User: The target is a DUF3291 domain-containing protein from Actinomycetes: MLRSSWTAGQAHGHSGPVLVSVTDFTLDRLRDLPGVYGEARRLAAHWPELDGAYGMWLWTIPTARRCGAVAVWRDTAALHGFIAWPPHVAVMRAYKGRGTLASATWQADGFDPRATWSRAQAALRTKPPEGRSRGNGVAGAGHGH

The starting minibinder is: NYFLEKLKKAKSPREMIQIFIEWMEDYARENGLNPDSPADKLEMVDDDEDAESYFARIMKLLQ

Here is the predicted structure of the unmutated complex.
Amino acid sequence: MLRSSWTAGQAHGHSGPVLVSVTDFTLDRLRDLPGVYGEARRLAAHWPELDGAYGMWLWTIPTARRCGAVAVWRDTAALHGFIAWPPHVAVMRAYKGRGTLASATWQADGFDPRATWSRAQAALRTKPPEGRSRGNGVAGAGHGH
Amino acid sequence: NYFLEKLKKAKSPREMIQIFIEWMEDYARENGLNPDSPADKLEMVDDDEDAESYFARIMKLLQ
């Protein structure tokens, strides 16, 4: 597993509870991995100005055709603003039908980098159920719908 | 594709991962992404995953 350095967001240093989102995109074709990761990097360049974005890591498992983000948000409204953000919608539209997206979210009392990453890794190691591409119930995560 | 041909010649999961890192760096340069951003600084953080079975499957997908 490869992980990026931490990208601090507009809300970095916010005190109190945060929302963590994990996105996990499994590509159908390996040749799409540099492109989807590149678009995620393009979005991440906006994190310092993205309202309510606390920070994020990008990650990839090239040997499994997987990539995604572990993102931390001030609250649910910040995550929903990102999901609806036109550049993010454009990336989701471009890769629709090119893989399977899974996501998870949880609230934490504050940002602890080690605890956050450890829990994200545990979520990424969970065997995904069949049909998880229509992931519902856990919220729209970073690359989500 | 230059990187796809390199992947076909890869002899190990570690070599394949290195080729992917090079490919993502090349993509960034070709598309005007900032190479000094935190998102460009990839490091190995968990390599206890069994990549050998995935290596064989990925080599088939490169056909």

How does it sit on the target?

Advisor: The binder's second helix lays Phe20, Trp23, Met24 and Tyr27 against a target helix that includes Leu30, Pro34 and Tyr37. Binder residues 41 to 46 run alongside the target's N-terminal strand, forming backbone hydrogen bonds, and the binder's third helix rests on target Thr63 and Arg65. Nothing here is measured: the structures are computed, and each change's effect is inferred from how a prediction model rates the interface.

User: What does Y54L do?

Advisor: Binder Tyr54, in the third helix, lies against target Thr63. With leucine, predicted affinity is about the same. Leucine reaches the same threonine, so the aromatic ring seems dispensable.

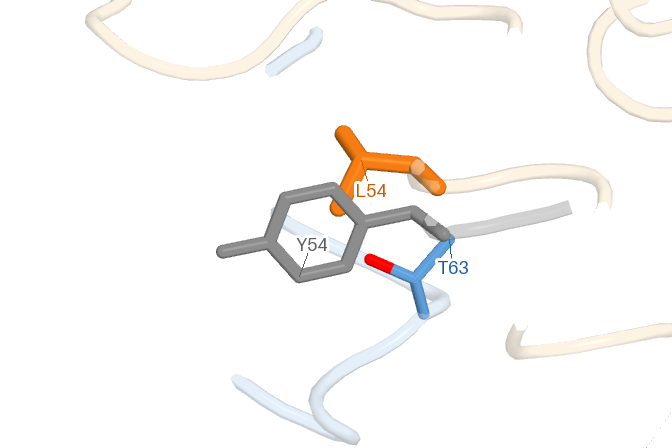
Y54L beside target Thr63, with the old binder overlaid on the new pose, the old side chain gray, the new one orange and target residues blue. These views use one predicted model apiece and draw its polar contacts as dashes; the text follows the consensus of the predictions, so the two can differ.

User: And V45M?

Advisor: Binder Val45 makes a backbone hydrogen bond with target Met1 and touches Met1, Arg3 and Trp117. The calculation has no real preference here. Methionine keeps all those contacts, and its extra length apparently adds little.

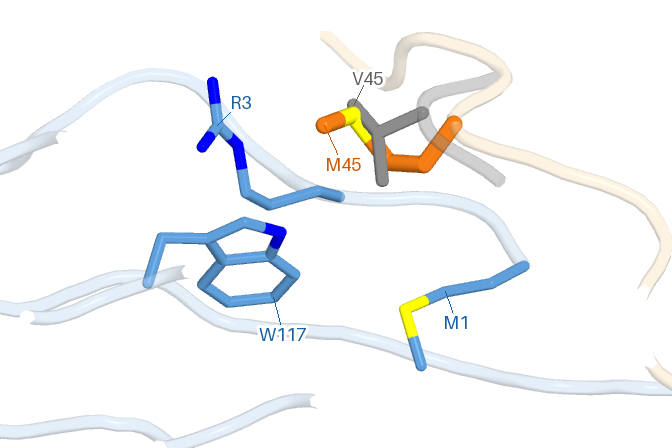
V45M with target Met1, Arg3 and Trp117.

User: What about D40I?

Advisor: Asp40, in a binder loop, forms a salt bridge with target Arg41. Expected affinity hardly moves. Isoleucine gives up the bridge and only grazes target Ser4 and Tyr37, which suggests that this charge pair is not essential.

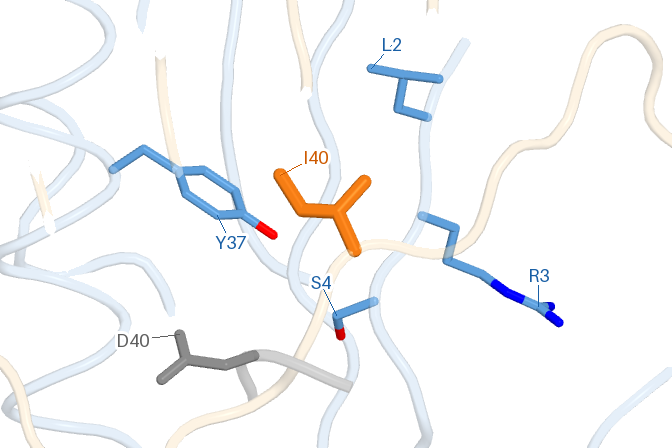
D40I, overlaid on the new pose, with target Leu2, Arg3, Ser4 and Tyr37.

User: How does P38E fare?

Advisor: Binder Pro38 touches target Ser5 and Thr7, and its backbone bonds to that of Ser5. The variant is predicted to bind about as tightly as the start. Glutamate retains a hydrogen bond to Ser5, although some nearby packing is lost.

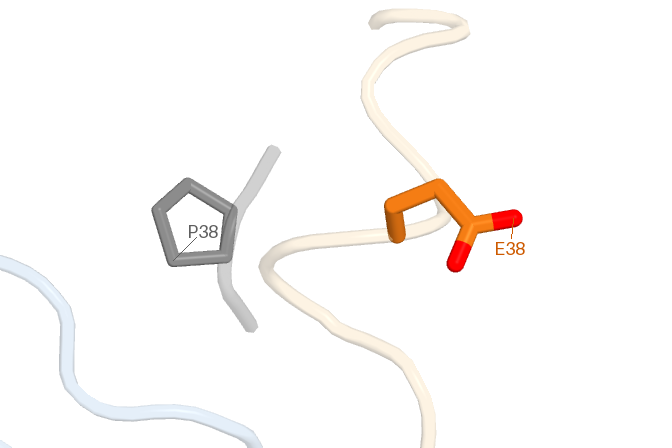
P38E, overlaid on the new pose, with no target residue close enough to draw.

User: What happens with L4M?

Advisor: Leu4, in the binder's first helix, has no consistent target contact. Methionine is favored by the calculation, making this the best design so far. It has no consistent contact either, but binder Asp47 gains a hydrogen bond to target Met1, and binder Asp48 settles against target Arg125. Any benefit is presumably indirect.

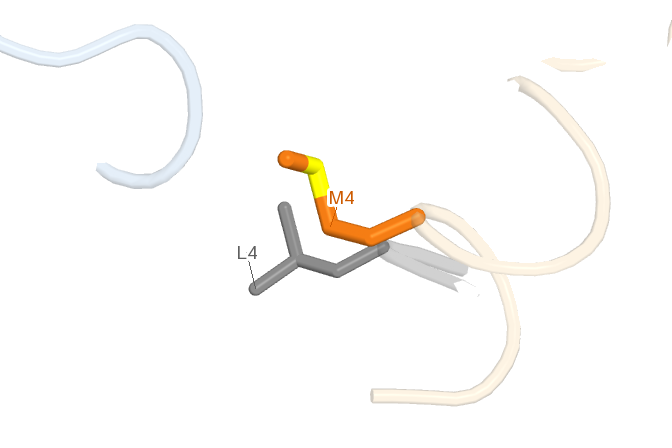
L4M, with no target residue close enough to draw.

User: With Met4 in place, what does P35D do?

Advisor: Binder Pro35, in a loop, only brushes target Arg41. Predicted binding is essentially unchanged. Aspartate also stays at the fringe of that arginine and forms no salt bridge, despite its opposite charge.

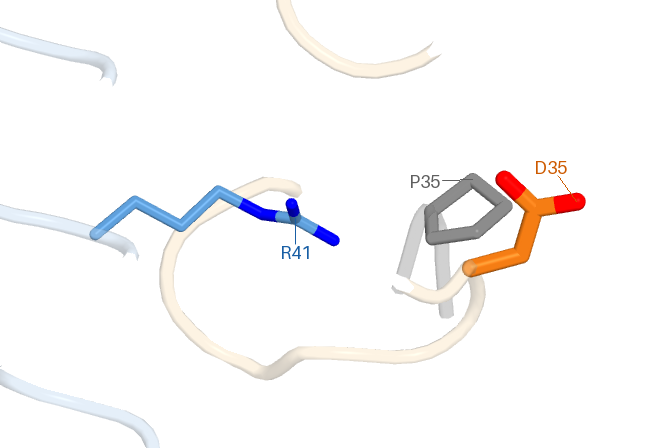
P35D near target Arg41.

User: And F20R?

Advisor: Phe20, in the binder's second helix, nestles among target Leu30, Leu33 and Pro62. This variant is predicted to bind far more weakly. It cannot be placed reliably on the target, so its contacts are unknown. A charged side chain probably suits this nonpolar patch poorly, since burying it means stripping away water with no counter-charge in return.

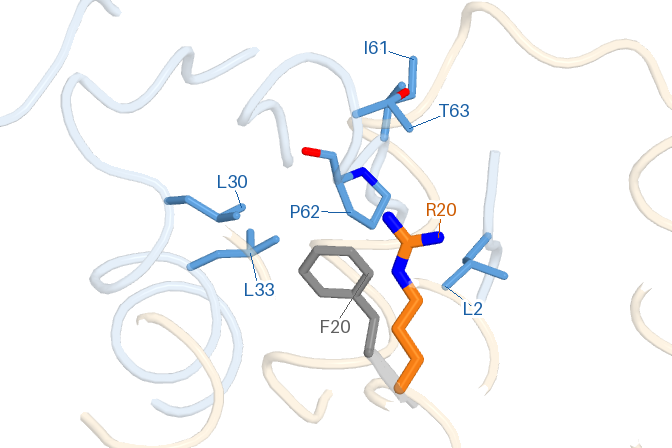
F20R, laid onto the earlier design's pose, with target Leu2, Leu30, Leu33, Ile61, Pro62 and Thr63.

User: What about M44W?

Advisor: Met44, on the binder's strand, rests against target Leu2. Tryptophan is expected to reduce affinity. It still touches Leu2, but binder Ile21 no longer does, so the bulky ring may disturb the packing around that leucine.

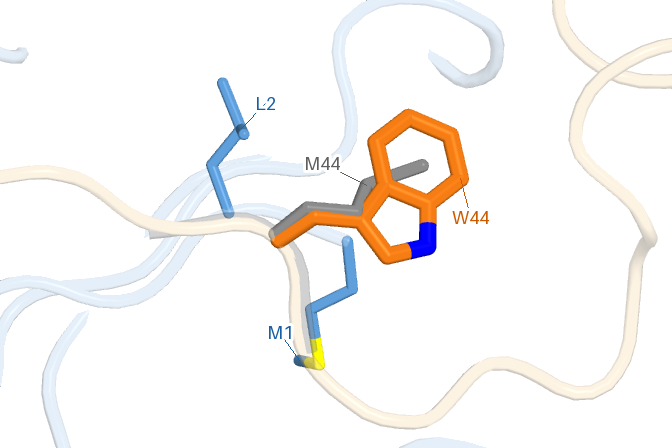
M44W with target Met1 and Leu2.

User: How does L33E compare?

Advisor: The binder's Leu33, in the loop after the second helix, covers target Gly38, Arg41 and Arg42. The calculation disfavors glutamate. It forms salt bridges with both arginines but keeps its packing only against Arg42. Exposed charge pairs may not repay the loss of leucine's close fit.

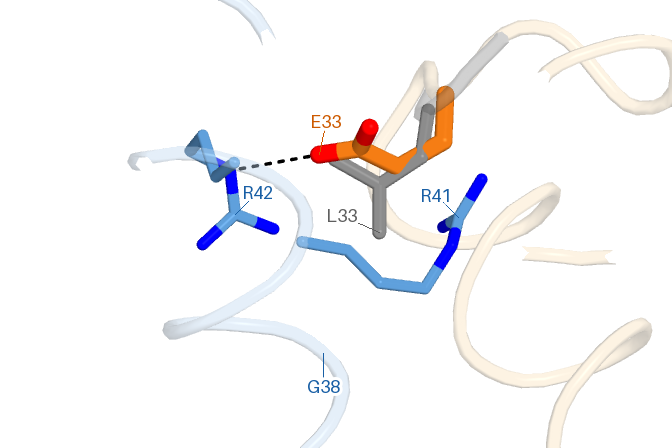
L33E with target Gly38, Arg41 and Arg42.

User: And L33Q at the same position?

Advisor: This replaces the same leucine over target Gly38, Arg41 and Arg42, and the variant is also predicted to bind more weakly. Glutamine touches only Arg42. Since a charged and a neutral polar residue both fall short, leucine's nonpolar packing is probably what matters.

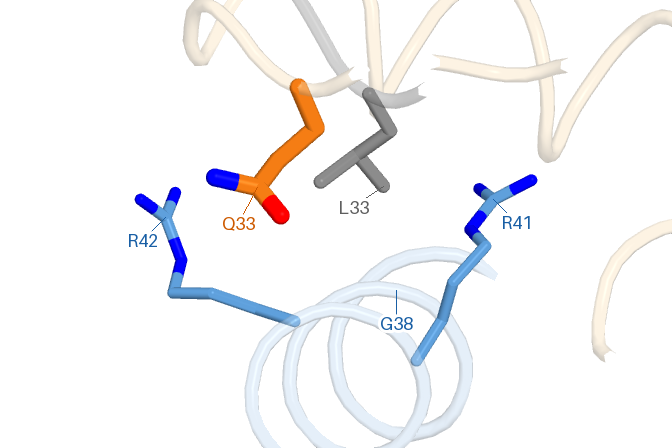
L33Q with target Gly38, Arg41 and Arg42.

User: What does N31E do?

Advisor: Asn31, at the end of the binder's second helix, hydrogen-bonds through its backbone to target Arg42. The change is expected to reduce affinity. A salt bridge to Arg42 replaces that bond, apparently a poor trade where water can compete for both charges.

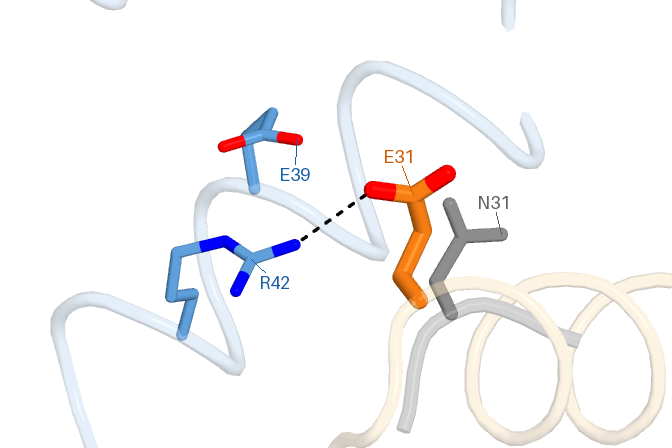
N31E with target Glu39 and Arg42.

User: What happens with K41L?

Advisor: Binder Lys41, just before the strand, pairs its backbone with that of target Ser5. Leucine is strongly disfavored by the calculation. It merely grazes target Leu2, the Ser5 bond disappears, and binder Asp48 loses its salt bridge to target Arg125. Leucine has the same backbone groups as lysine, so it may act by shifting this stretch of the binder.

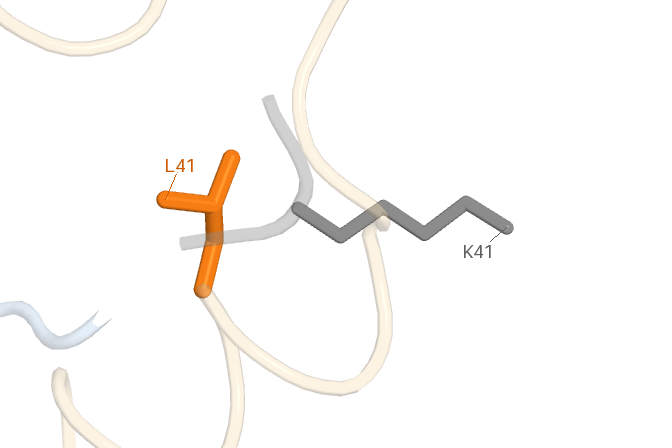
K41L, overlaid on the new pose, with no target residue close enough to draw.

User: And L62Q?

Advisor: Leu62, near the end of the binder's third helix, lightly touches target Leu30. With glutamine, the design is predicted to bind more weakly. The new residue has no consistent contact, and binder Ile58 leaves target Thr63, so leucine may help seat this helix.

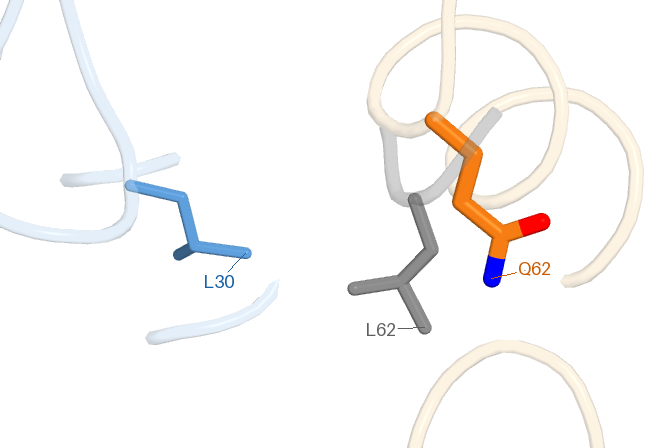
L62Q near target Leu30.

User: How does Y54D fare?

Advisor: Binder Tyr54 still lies against target Thr63. Aspartate is expected to enhance affinity, and it joins Met4 in the best design so far. It keeps the Thr63 contact, while binder Met4, Met16 and Phe20 gain contacts with target Arg31, Leu30 and Pro34, respectively. Binder Asp48 loses its bridge to target Arg125. A small polar residue may let the binder settle closer to the target helix.

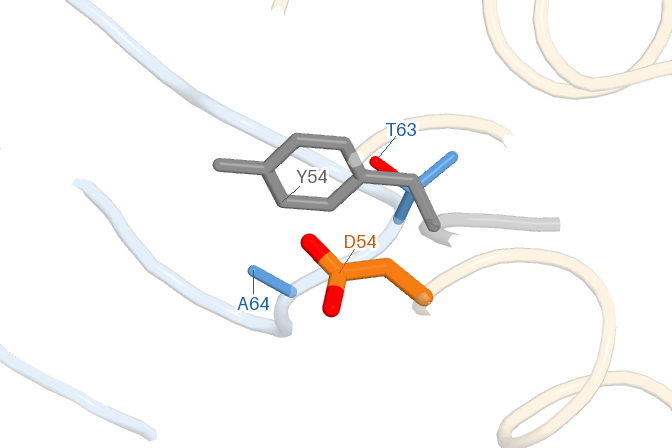
Y54D, overlaid on the new pose, with target Thr63 and Ala64.

User: From there, what about D54S?

Advisor: Binder Asp54 touches target Thr63. The calculation rates serine about equally, so aspartate stays. Serine keeps that contact, suggesting that negative charge is unnecessary. Given that leucine made no difference earlier, small size or polarity is the likelier advantage.

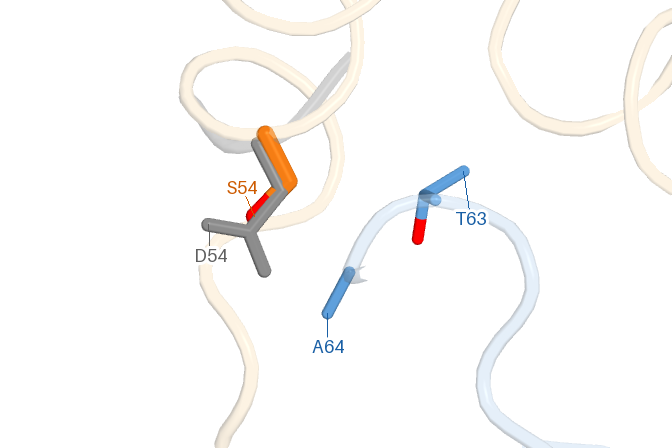
D54S with target Thr63 and Ala64.

User: What does D40G do?

Advisor: Binder Asp40 lies against target Arg41 and forms a salt bridge with it. The glycine variant is predicted to bind more tightly and becomes the best design so far. Glycine scarcely reaches Arg41, which trades a hydrogen bond to binder Met24 for bonds to binder Asn34 and Ser37. Isoleucine also removed the charge, without benefit, so glycine's small size or backbone freedom may be what lets the loop fit around the arginine.

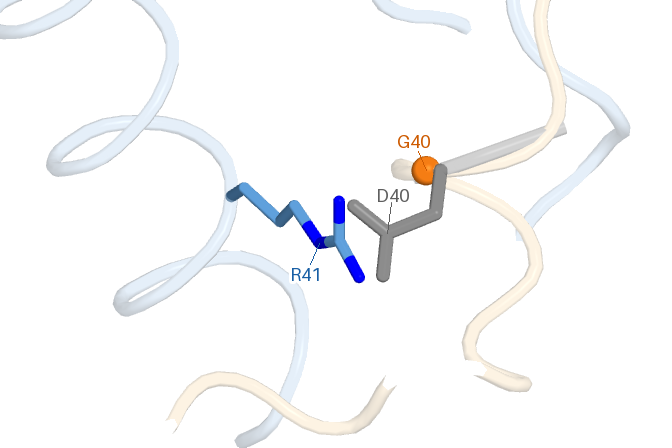
D40G beside target Arg41.

User: And M16F?

Advisor: Met16, in the binder's second helix, contacts target Leu30 and Thr63. The calculation favors phenylalanine, which is carried forward. Its ring lies against target Pro62 and Thr63, and binder Ile58 gains a contact with target Arg65, although some packing elsewhere is lost. Aromatic rings often stack well on proline, which may explain the preference.

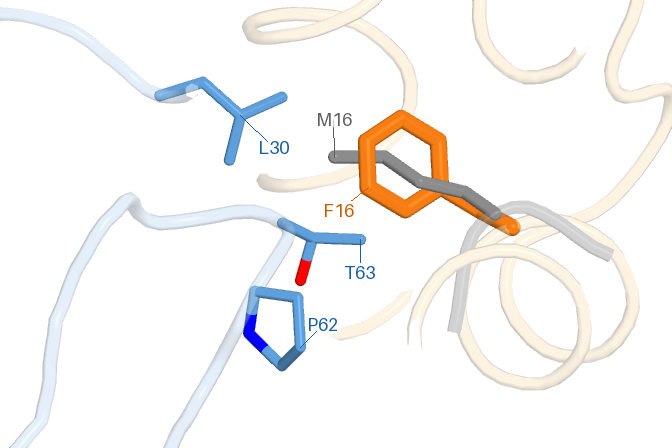
M16F with target Leu30, Pro62 and Thr63.

User: What does P38E do in this design?

Advisor: Binder Pro38 now rests on target Ser5 and shares a backbone hydrogen bond with it. Expected affinity again stays level, and proline is retained. Glutamate preserves both interactions and also touches target Trp6. The backbone seems to matter more here than the side chain.

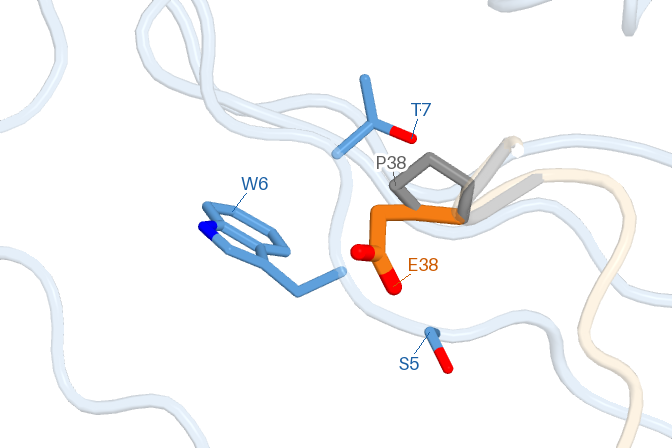
P38E with target Ser5, Trp6 and Thr7.

User: How about F16Y?

Advisor: Binder Phe16 sits against target Pro62 and Thr63. Tyrosine is expected to reduce affinity. It keeps both contacts and adds a hydrogen bond to the Pro62 backbone, so the contacts alone do not explain the result. Perhaps taking the hydroxyl out of water costs more than the bond returns.

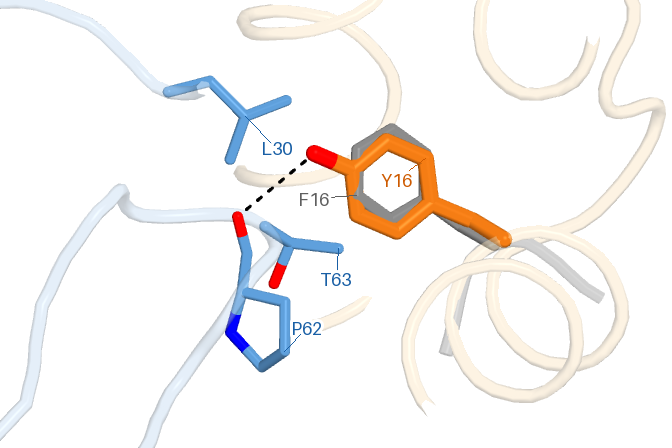
F16Y with target Leu30, Pro62 and Thr63.

User: Which design comes out best overall?

Advisor: The one carrying L4M+M16F+D40G+Y54D, which has a confidently modelled interface and is predicted to bind far more tightly than the start: NYFMEKLKKAKSPREFIQIFIEWMEDYARENGLNPDSPAGKLEMVDDDEDAESDFARIMKLLQ

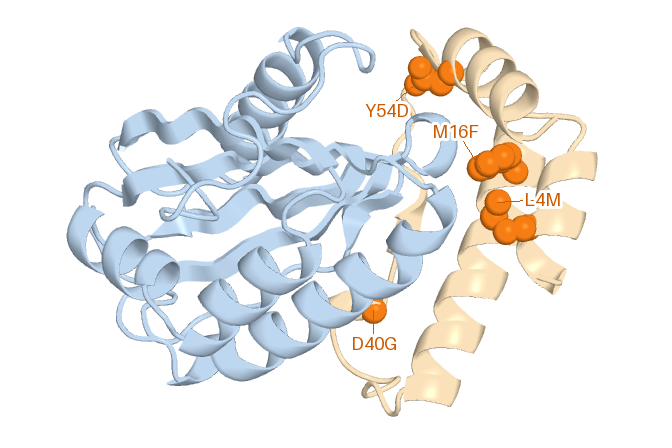
The whole final complex, with the target pale blue, the binder pale orange and the side chains that differ from the start as orange spheres.

User: What does this target want from a binder?

Advisor: The predictions favor a largely nonpolar helical face, with binder Phe20 among target Leu30, Leu33 and Pro62, and binder Trp23, Met24 and Tyr27 around target Pro34. At binder position 16, they prefer phenylalanine to methionine or tyrosine. Along the target's N-terminal strand, the favored design pairs backbones through binder Lys41, Glu43 and Val45, while binder Ile17, Ile21, Leu42 and Met44 surround target Leu2.

Near target Arg41 and Arg42, the calculation prefers leucine at binder position 33 and glycine at 40 to acidic residues that form salt bridges. It also favors a small polar residue at binder position 54 and, for less clear reasons, methionine at 4.

On the binder, the predictions argue against arginine at 20, leucine at 41, tryptophan at 44, glutamate at 31, and polar replacements for Leu33 or Leu62. On this surface, an added salt bridge or hydrogen bond is not in itself enough to improve predicted binding.